# Tuning an antibody interface against a mycobacterial DUF732 protein

The starting design is an antibody Fv whose heavy chain (HC) and light chain (LC) sit across a patch of helices and loops on a DUF732 domain-containing protein from Mycobacteriaceae. All structures and binding effects here are computed rather than measured, and may be mistaken.

Target sequence: MSDADSGRVAFIGTLDLFDVPYGSEDGAVQQAKGLCLWYEVNDTFFEMGAAQLLKENPEFTPEDAGHFAGAATAIYCPEHGPKGGG

Starting design: VH: QVQLQESGPGLVKPSETLSLTCTVSGGSISGYSWSWIRQPPGKGLEWIGYIKGSGSTKYNPSLKSRVTISVDTAKNQFSLNLNSVTAADTAVYYCARSKMKRDSSGIAYPEGDVWGQGTPVTVSS VL: DIVMTQSPLSLPVTPGEPASMSCRSSQSLVLSKGLSVLDWYLQKPGQSPQLLIYLASNRFSGVSDRFSGSGSGTNFTLKISRVEAEDVGVYYCMQRLVLPRTFGPGTKVDIK

A model of the two together, with the target as the first chain:
Amino acid sequence: MSDADSGRVAFIGTLDLFDVPYGSEDGAVQQAKGLCLWYEVNDTFFEMGAAQLLKENPEFTPEDAGHFAGAATAIYCPEHGPKGGG
Amino acid sequence: QVQLQESGPGLVKPSETLSLTCTVSGGSISGYSWSWIRQPPGKGLEWIGYIKGSGSTKYNPSLKSRVTISVDTAKNQFSLNLNSVTAADTAVYYCARSKMKRDSSGIAYPEGDVWGQGTPVTVSS
Amino acid sequence: DIVMTQSPLSLPVTPGEPASMSCRSSQSLVLSKGLSVLDWYLQKPGQSPQLLIYLASNRFSGVSDRFSGSGSGTNFTLKISRVEAEDVGVYYCMQRLVLPRTFGPGTKVDIK
Repeated sequence: MSDADSGRVAFIGTLDLFDVPYGSEDGAVQQAKGLCLWYEVNDTFFEMGAAQLLKENPEFTPEDAGHFAGAATAIYCPEHGPKGGG
Repeated sequence: QVQLQESGPGLVKPSETLSLTCTVSGGSISGYSWSWIRQPPGKGLEWIGYIKGSGSTKYNPSLKSRVTISVDTAKNQFSLNLNSVTAADTAVYYCARSKMKRDSSGIAYPEGDVWGQGTPVTVSS
Repeated sequence: DIVMTQSPLSLPVTPGEPASMSCRSSQSLVLSKGLSVLDWYLQKPGQSPQLLIYLASNRFSGVSDRFSGSGSGTNFTLKISRVEAEDVGVYYCMQRLVLPRTFGPGTKVDIK
């Protein structure tokens, strides 16, 4: 399994573990990468990205948004991950 | 205190639609995932799919073309429709609730894993 | 689909003795370092399944400490330190790393 396949498995597996809604796997991966770019552009802390996801995805609970942002940053942009026990 | 109860016809004719309802008592439907699982006679368990209170679904690809799971929050129920049934769909059908959370240390754990008692369904002429 | 296999399929036991059973997956169940997404369920005669062990080694709330799970990756073990009559039933492993969630065929534990 390639490093890209490994990252995808871990990302999607985390969403599935916590029953985070998403349409397709490809779409979810692109949304995660888009969130990482959003963090770069806005130069902001983790909670602001989770809040942005909640705003953009009306089907998310606050927990869903947190799980998504946590998984996305852990896999695709660890430098933007949560800084403390959250 | 949360209890799940499956209901629906025990006998369904081939090519027809199997319709089951799971009634949730002692708790709210929101905030959890609600699953259907089935067990053919003398065999193991097969995951059918789940629905969240919001209406978001995931289905087993082997059944996806025939299955619909829906939720009625006003009645605190969720339902299974399986189209075009055959004898291979004969099974005990279970509904179940699940949710994974993280504790204060970030460790994942399940909260509120609960299964209904199961309802047998036979597909026969 | 990830195929789950279990051995033995039938496990006769004597009350008071230890028991052990295994589960194997066709693909790694590792989500992250030290974390494998493998659960164990017990289905007692005439009852619905109940969760025993989650994420390979963690006991679910209310489960006796006689039960322990171990293993990682593709190879997992469930142990009962001292079998009691109420432990009779079929033990299933299930993976939930990759959809669809898939169960093993079960290990039927019966009193000799």

Numbering runs sequentially along each chain, and residues without an HC or LC label belong to the target.

The target's loop residue D19 is surrounded by HC S33, HC Y50, HC K52 and LC R101. Beside it, HC S56 rests against P21, and HC K58 hydrogen-bonds to the backbone of Y22. On the helices, HC K52 and HC K99 form salt bridges with D64 and E63, while HC M100, HC R102 and HC A108 gather around F18. LC L31 covers A10, G13 and T14, and LC L99 leans on D16.

## Trial 1: LC L97->Y and LC R101->N

With LC L97->Y and LC R101->N, predicted affinity falls sharply. In CDR-L3, the leucine only grazes target V9, G13 and D16, while the arginine forms a salt bridge with D19. The variant cannot be placed reliably. Neutral asparagine cannot replace that charge pairing, though the bulkier tyrosine may also be responsible.

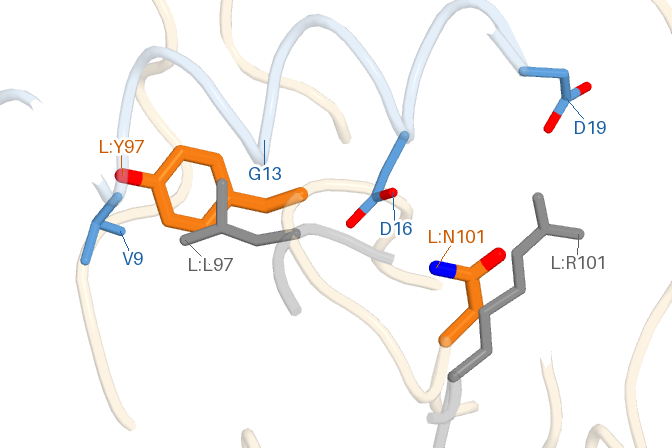
LC L97->Y and LC R101->N near target V9, G13, D16 and D19, with old side chains gray, new ones orange and target residues blue. Throughout, dashed lines are the polar contacts of just the one model drawn; the discussion ignores those that don't recur across predictions.

## Trial 2: HC S33->A and LC L99->G

The modelled interface deteriorates badly under HC S33->A and LC L99->G. Alanine lacks the hydroxyl with which this CDR-H1 serine hydrogen-bonds to target D19, and glycine removes the side chain lying against D16. Either loss could explain why no dependable binding position emerges.

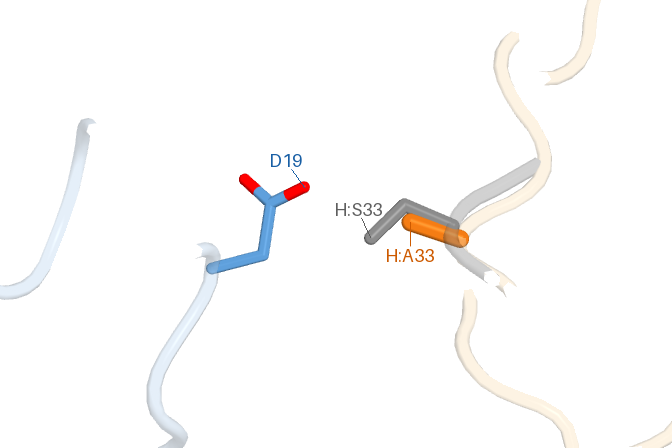
HC S33->A beside target D19, overlaid on the earlier design's pose.

## Trial 3: HC S56->F

HC S56->F raises predicted affinity. At this CDR-H2 position, serine touches only target P21, whereas phenylalanine lies against both P21 and Y22. Proline and tyrosine rings are good partners for an aromatic side chain, so the gain probably comes from burying more of their surface. This becomes the best design so far.

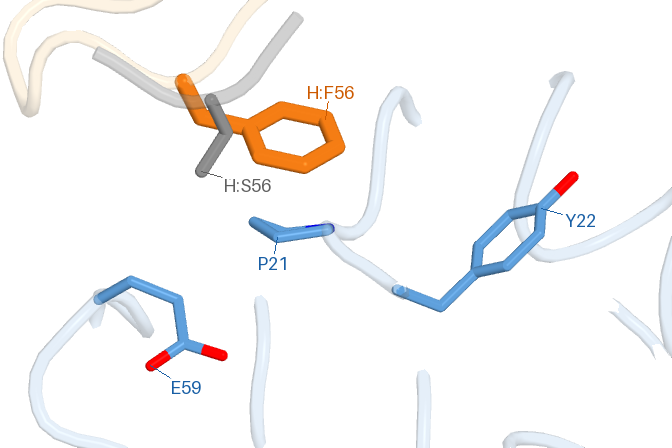
HC S56->F with target P21, Y22 and E59.

## Trial 4: HC K58->I

Predicted affinity drops steeply with HC K58->I. The long CDR-H2 lysine lies along target Y22, but the shorter, branched isoleucine keeps no lasting contact. The antibody shifts, and the salt bridge from HC K99 to E63 disappears too. The lysine's reach seems to help hold the whole orientation, and it stays.

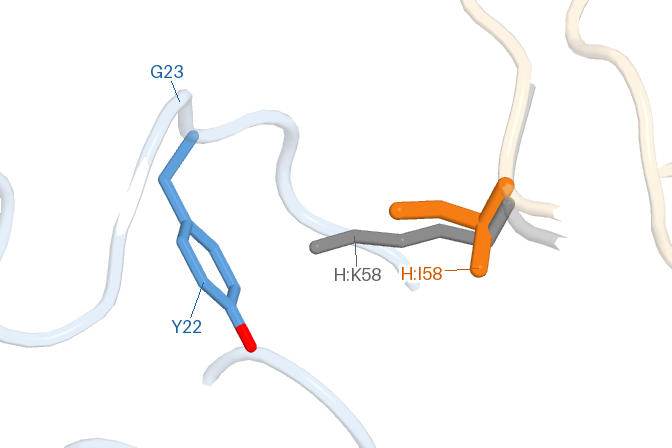
HC K58->I near target Y22 and G23.

## Trial 5: HC F56->Y and LC L99->D

Combining HC F56->Y with LC L99->D makes the modelled interface deteriorate severely. No trustworthy arrangement is found. Tyrosine adds a hydroxyl to the ring that meets target P21 and Y22, while aspartate puts a negative charge where leucine touches D16. Repulsion between the aspartates is plausible, but the pair leaves tyrosine's own effect unknown.

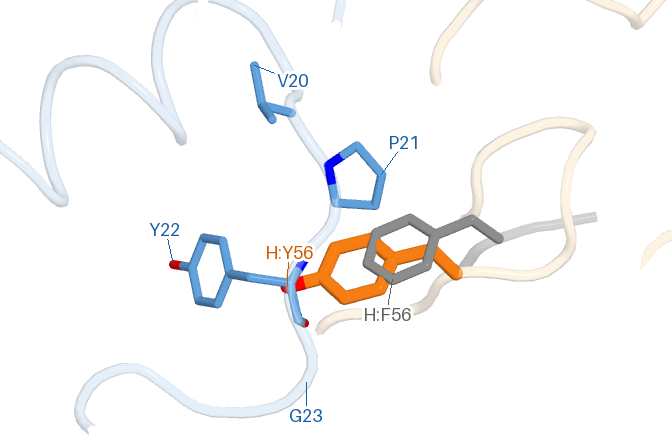
HC F56->Y with target V20, P21, Y22 and G23.

## Trial 6: HC Y50->N and LC L31->F

HC Y50->N with LC L31->F brings a large fall in predicted affinity. The variant's placement is uncertain. Asparagine removes the CDR-H2 ring resting against target D19. In CDR-L1, leucine fits against the small helical residues A10, G13 and T14, where a rigid phenyl ring may sit poorly. Either mutation could be at fault.

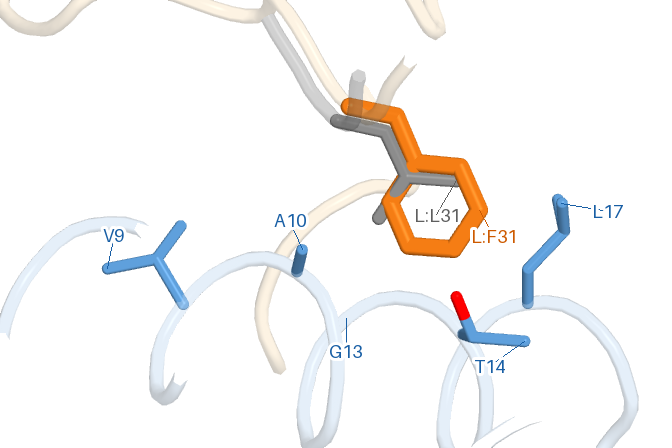
LC L31->F overlaid on the earlier pose, with target V9, A10, G13, T14 and L17.

## Trial 7: HC Y50->H and LC L97->F

The modelled interface deteriorates markedly with HC Y50->H and LC L97->F. Histidine only brushes target D19, where tyrosine makes firm contact, while phenylalanine gains a closer contact with V9 than leucine has. Weaker support for D19 may outweigh that gain, or the new LC ring may carry a cost of its own.

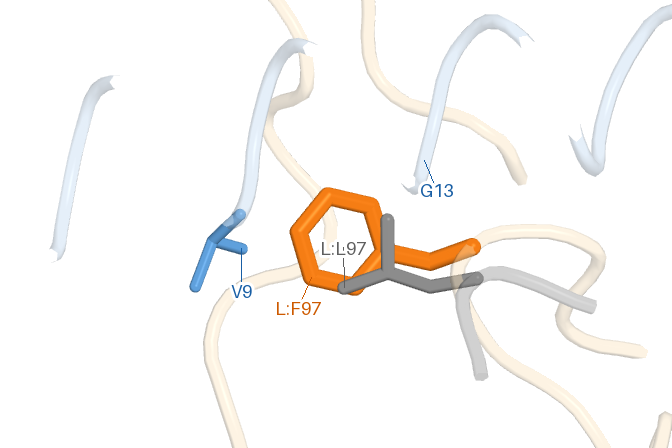
LC L97->F near target V9 and G13.

## Trial 8: HC K99->A and LC L55->Y

After HC K99->A and LC L55->Y, predicted affinity is far lower. Alanine cannot make the salt bridge from CDR-H3 to target E63, and tyrosine enlarges a CDR-L2 residue that only skims L17. With no reliable placement to inspect, lost charge pairing and crowding both remain possible causes.

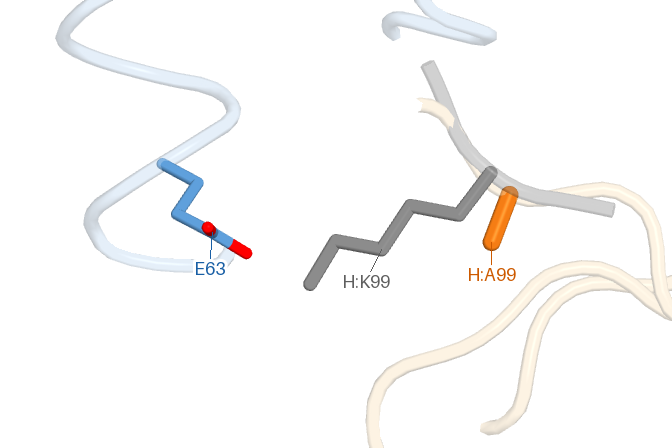
HC K99->A and target E63, overlaid on the earlier pose.

## Trial 9: HC K52->R and LC R101->N

Predicted affinity falls with HC K52->R and LC R101->N. In CDR-H2, arginine keeps lysine's hydrogen bond to the target D19 backbone and its salt bridge with D64, though it no longer nestles against D19. The LC asparagine gives up the D19 salt bridge, and LC L99 loses contact with D16. A hydrogen bond gained between HC K58 and Y22 does not compensate. The loosened LC grip is the likelier cause.

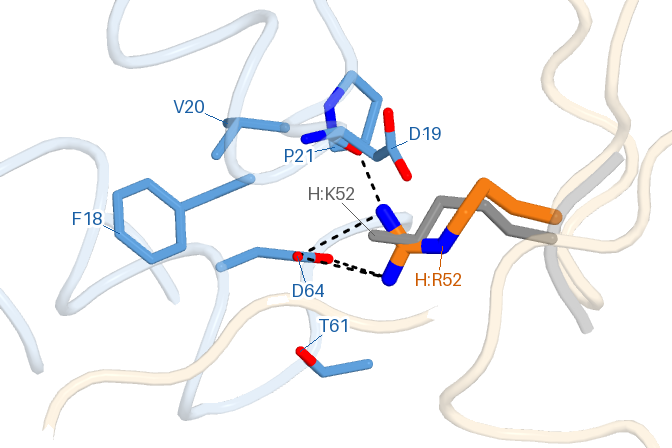
HC K52->R among target D19, P21, T61 and D64.

## Trial 10: HC Y50->I and LC L55->Y

HC Y50->I plus LC L55->Y causes the modelled interface to deteriorate sharply. The antibody finds no convincing position. Isoleucine offers target D19 neither a flat ring nor a polar group. However, the tyrosine near L17 also appears in trial 8, so it remains a suspect too.

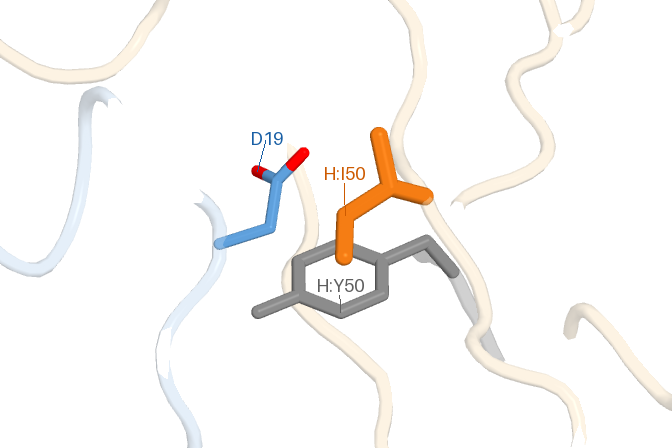
HC Y50->I beside target D19.

## Trial 11: HC F56->G and HC K101->Y

A steep fall in predicted affinity follows HC F56->G and HC K101->Y. Glycine strips away the ring covering target P21 and Y22. Tyrosine replaces a CDR-H3 lysine in only slight contact with F18 and E63. The resulting complex is too uncertain to show which matters more.

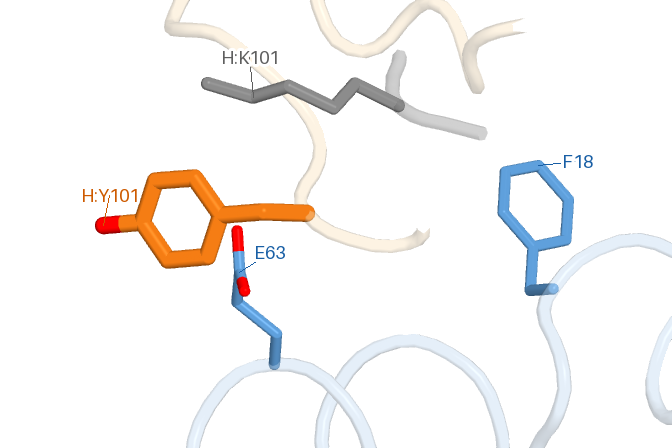
HC K101->Y overlaid on the earlier pose, near target F18 and E63.

## Trial 12: HC S54->K

HC S54->K leaves predicted affinity essentially unchanged. The CDR-H2 serine grazes target E59, but lysine forms no persistent contact despite its complementary charge, perhaps because it stays in solvent. HC Y50 gains a hydrogen bond to D19 without a net benefit, and the mutation is not kept.

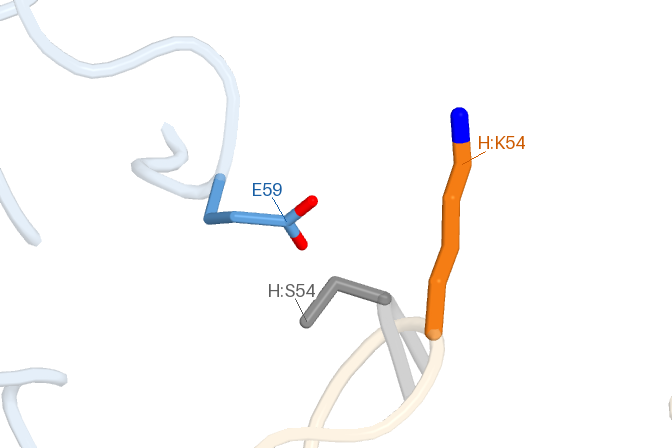
HC S54->K near target E59.

## Trial 13: HC K101->Y

On its own, HC K101->Y lowers predicted affinity drastically. The variant has no well-defined placement, so this mutation could account for trial 11 by itself. The lysine's faint contacts with target F18 and E63 do not explain so large an effect. Its charge may suit the acidic surroundings, or tyrosine may disturb the shape of CDR-H3.

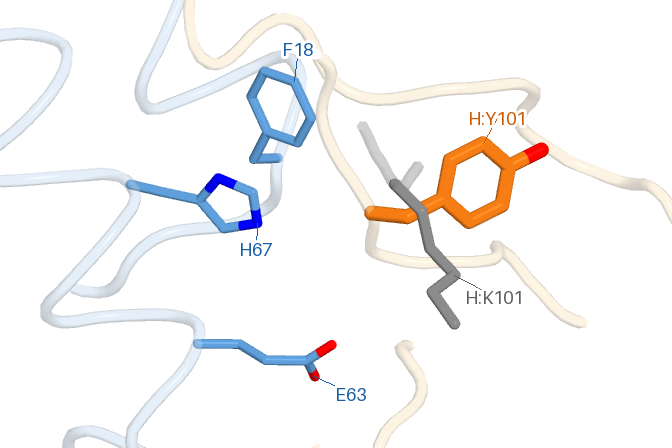
HC K101->Y overlaid on the earlier pose, with target F18, E63 and H67.

## Trial 14: HC K52->R and LC V98->S

The modelled interface improves with HC K52->R and LC V98->S. Arginine again preserves the links to the target D19 backbone and D64, while giving up lysine's snug contact with D19. In CDR-L3, serine lightly touches D16, where valine has no lasting contact. A small polar residue may suit that acidic neighbor, but neither mutation can take sole credit.

The contrast with trial 9 suggests that losing LC R101 is the problem there. Both new mutations join HC F56 in the best design so far.

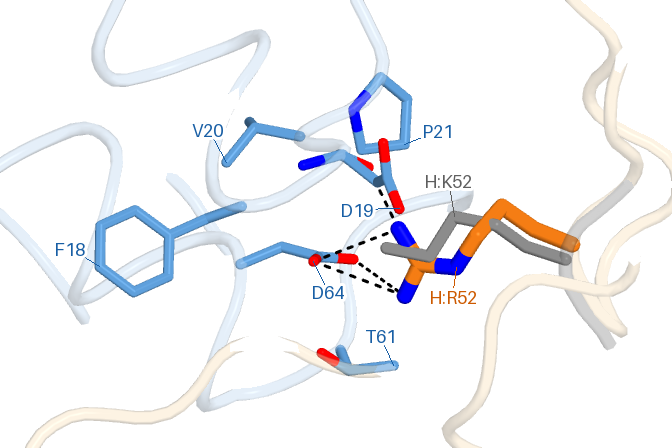
HC K52->R with target F18, D19, P21 and D64.

## Trial 15: HC F56->L and LC L31->I

With HC F56->L and LC L31->I, the modelled interface deteriorates greatly. Both positions stay hydrophobic, yet the antibody cannot be positioned with confidence. Leucine lacks the flat face that meets target P21 and Y22, and isoleucine branches closer to the backbone, which may spoil the fit against A10, G13 and T14. Shape appears to matter at one or both sites.

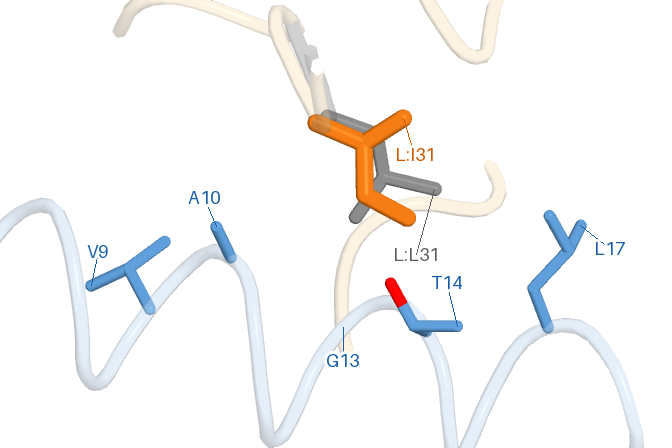
LC L31->I against target A10, G13, T14 and L17.

## Trial 16: LC S32->I

LC S32->I lowers predicted affinity. This CDR-L1 serine has no regular contact with the target, and isoleucine merely brushes A10. The contacts do not explain the decline, although a largely unburied hydrophobic group would offer little in return. Serine stays.

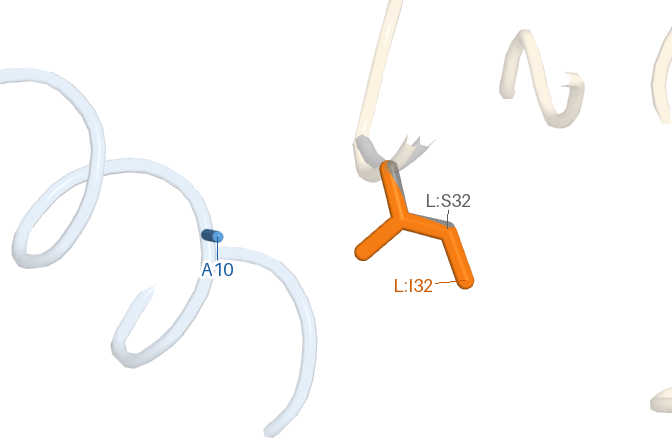
LC S32->I near target A10.

## Trial 17: HC S33->T and HC Y50->W

Predicted affinity rises with HC S33->T and HC Y50->W. Threonine retains serine's hydrogen bond to target D19 and adds close contact, plausibly through its extra methyl group. Tryptophan still lies against D19, but also hydrogen-bonds to it and reaches P21. Together they seem to enclose the aspartate more fully while satisfying its need for polar partners. Their separate shares are unknown, and both enter the best design so far.

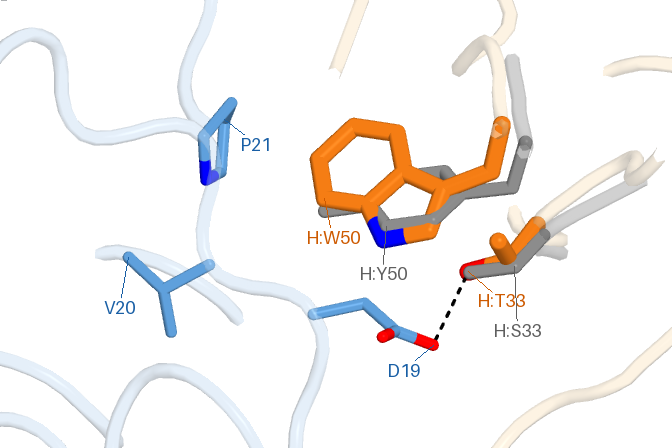
HC Y50->W and HC S33->T around target D19, V20 and P21.

## Trial 18: HC R52->K and LC L31->S

HC R52->K together with LC L31->S sends predicted affinity far down. No reliable placement results. Lysine makes the same links as arginine to target D19 and D64 in earlier designs, so suspicion falls more on serine, which removes the hydrophobic cover over A10, G13 and T14. The pair does not prove this.

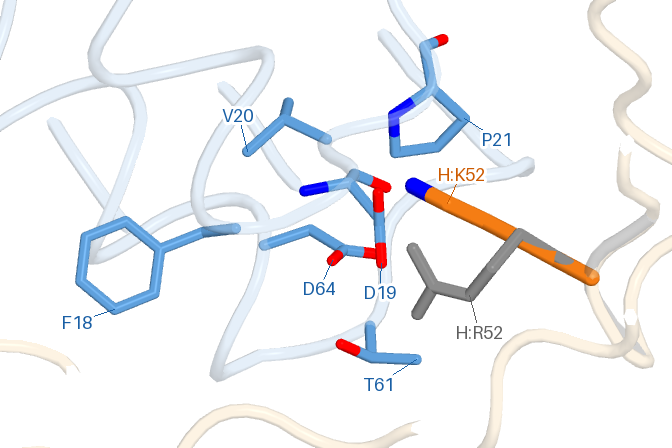
HC R52->K overlaid on the earlier pose, with target D19, P21, T61 and D64.

## The final design

The best design overall comes from trial 17 and carries HC S33->T, HC Y50->W, HC K52->R, HC S56->F and LC V98->S. Its interface is confidently modelled, and its predicted affinity is far above that of the starting design.

Final design: VH: QVQLQESGPGLVKPSETLSLTCTVSGGSISGYTWSWIRQPPGKGLEWIGWIRGSGFTKYNPSLKSRVTISVDTAKNQFSLNLNSVTAADTAVYYCARSKMKRDSSGIAYPEGDVWGQGTPVTVSS VL: DIVMTQSPLSLPVTPGEPASMSCRSSQSLVLSKGLSVLDWYLQKPGQSPQLLIYLASNRFSGVSDRFSGSGSGTNFTLKISRVEAEDVGVYYCMQRLSLPRTFGPGTKVDIK

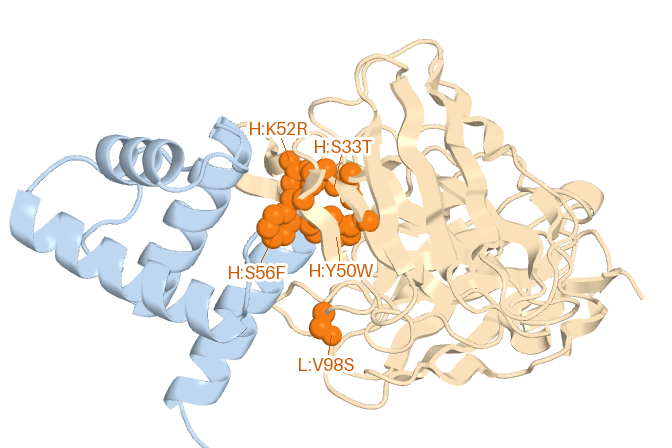
The final complex, with the target pale blue, the binder pale orange and side chains that differ from the start as orange spheres.

## What this target wants from a binder

The predictions favor enclosing target D19 with close-fitting hydrogen-bond donors, HC T33 and HC W50, and a positive charge from LC R101. Next door, P21 and Y22 suit the aromatic HC F56 and the long HC K58. The acidic helix is matched by basic residues, with HC R52 pairing with D64 and HC K99 with E63.

The other helical patch is met mostly by nonpolar contacts: HC M100 at L17 and F18, LC L31 over A10, G13 and T14, and LC L99 at D16. The small, polar LC S98 also fits near D16.

The predictions argue most directly against HC K58->I, HC K101->Y and LC S32->I, each tested alone. Paired trials also caution against shrinking HC position 50, removing the charges at HC K99 or LC R101, replacing LC L31 or LC L99, and adding rings at LC positions 55 or 97. The favored designs extend existing contacts around D19, P21 and Y22 while keeping the salt bridges intact.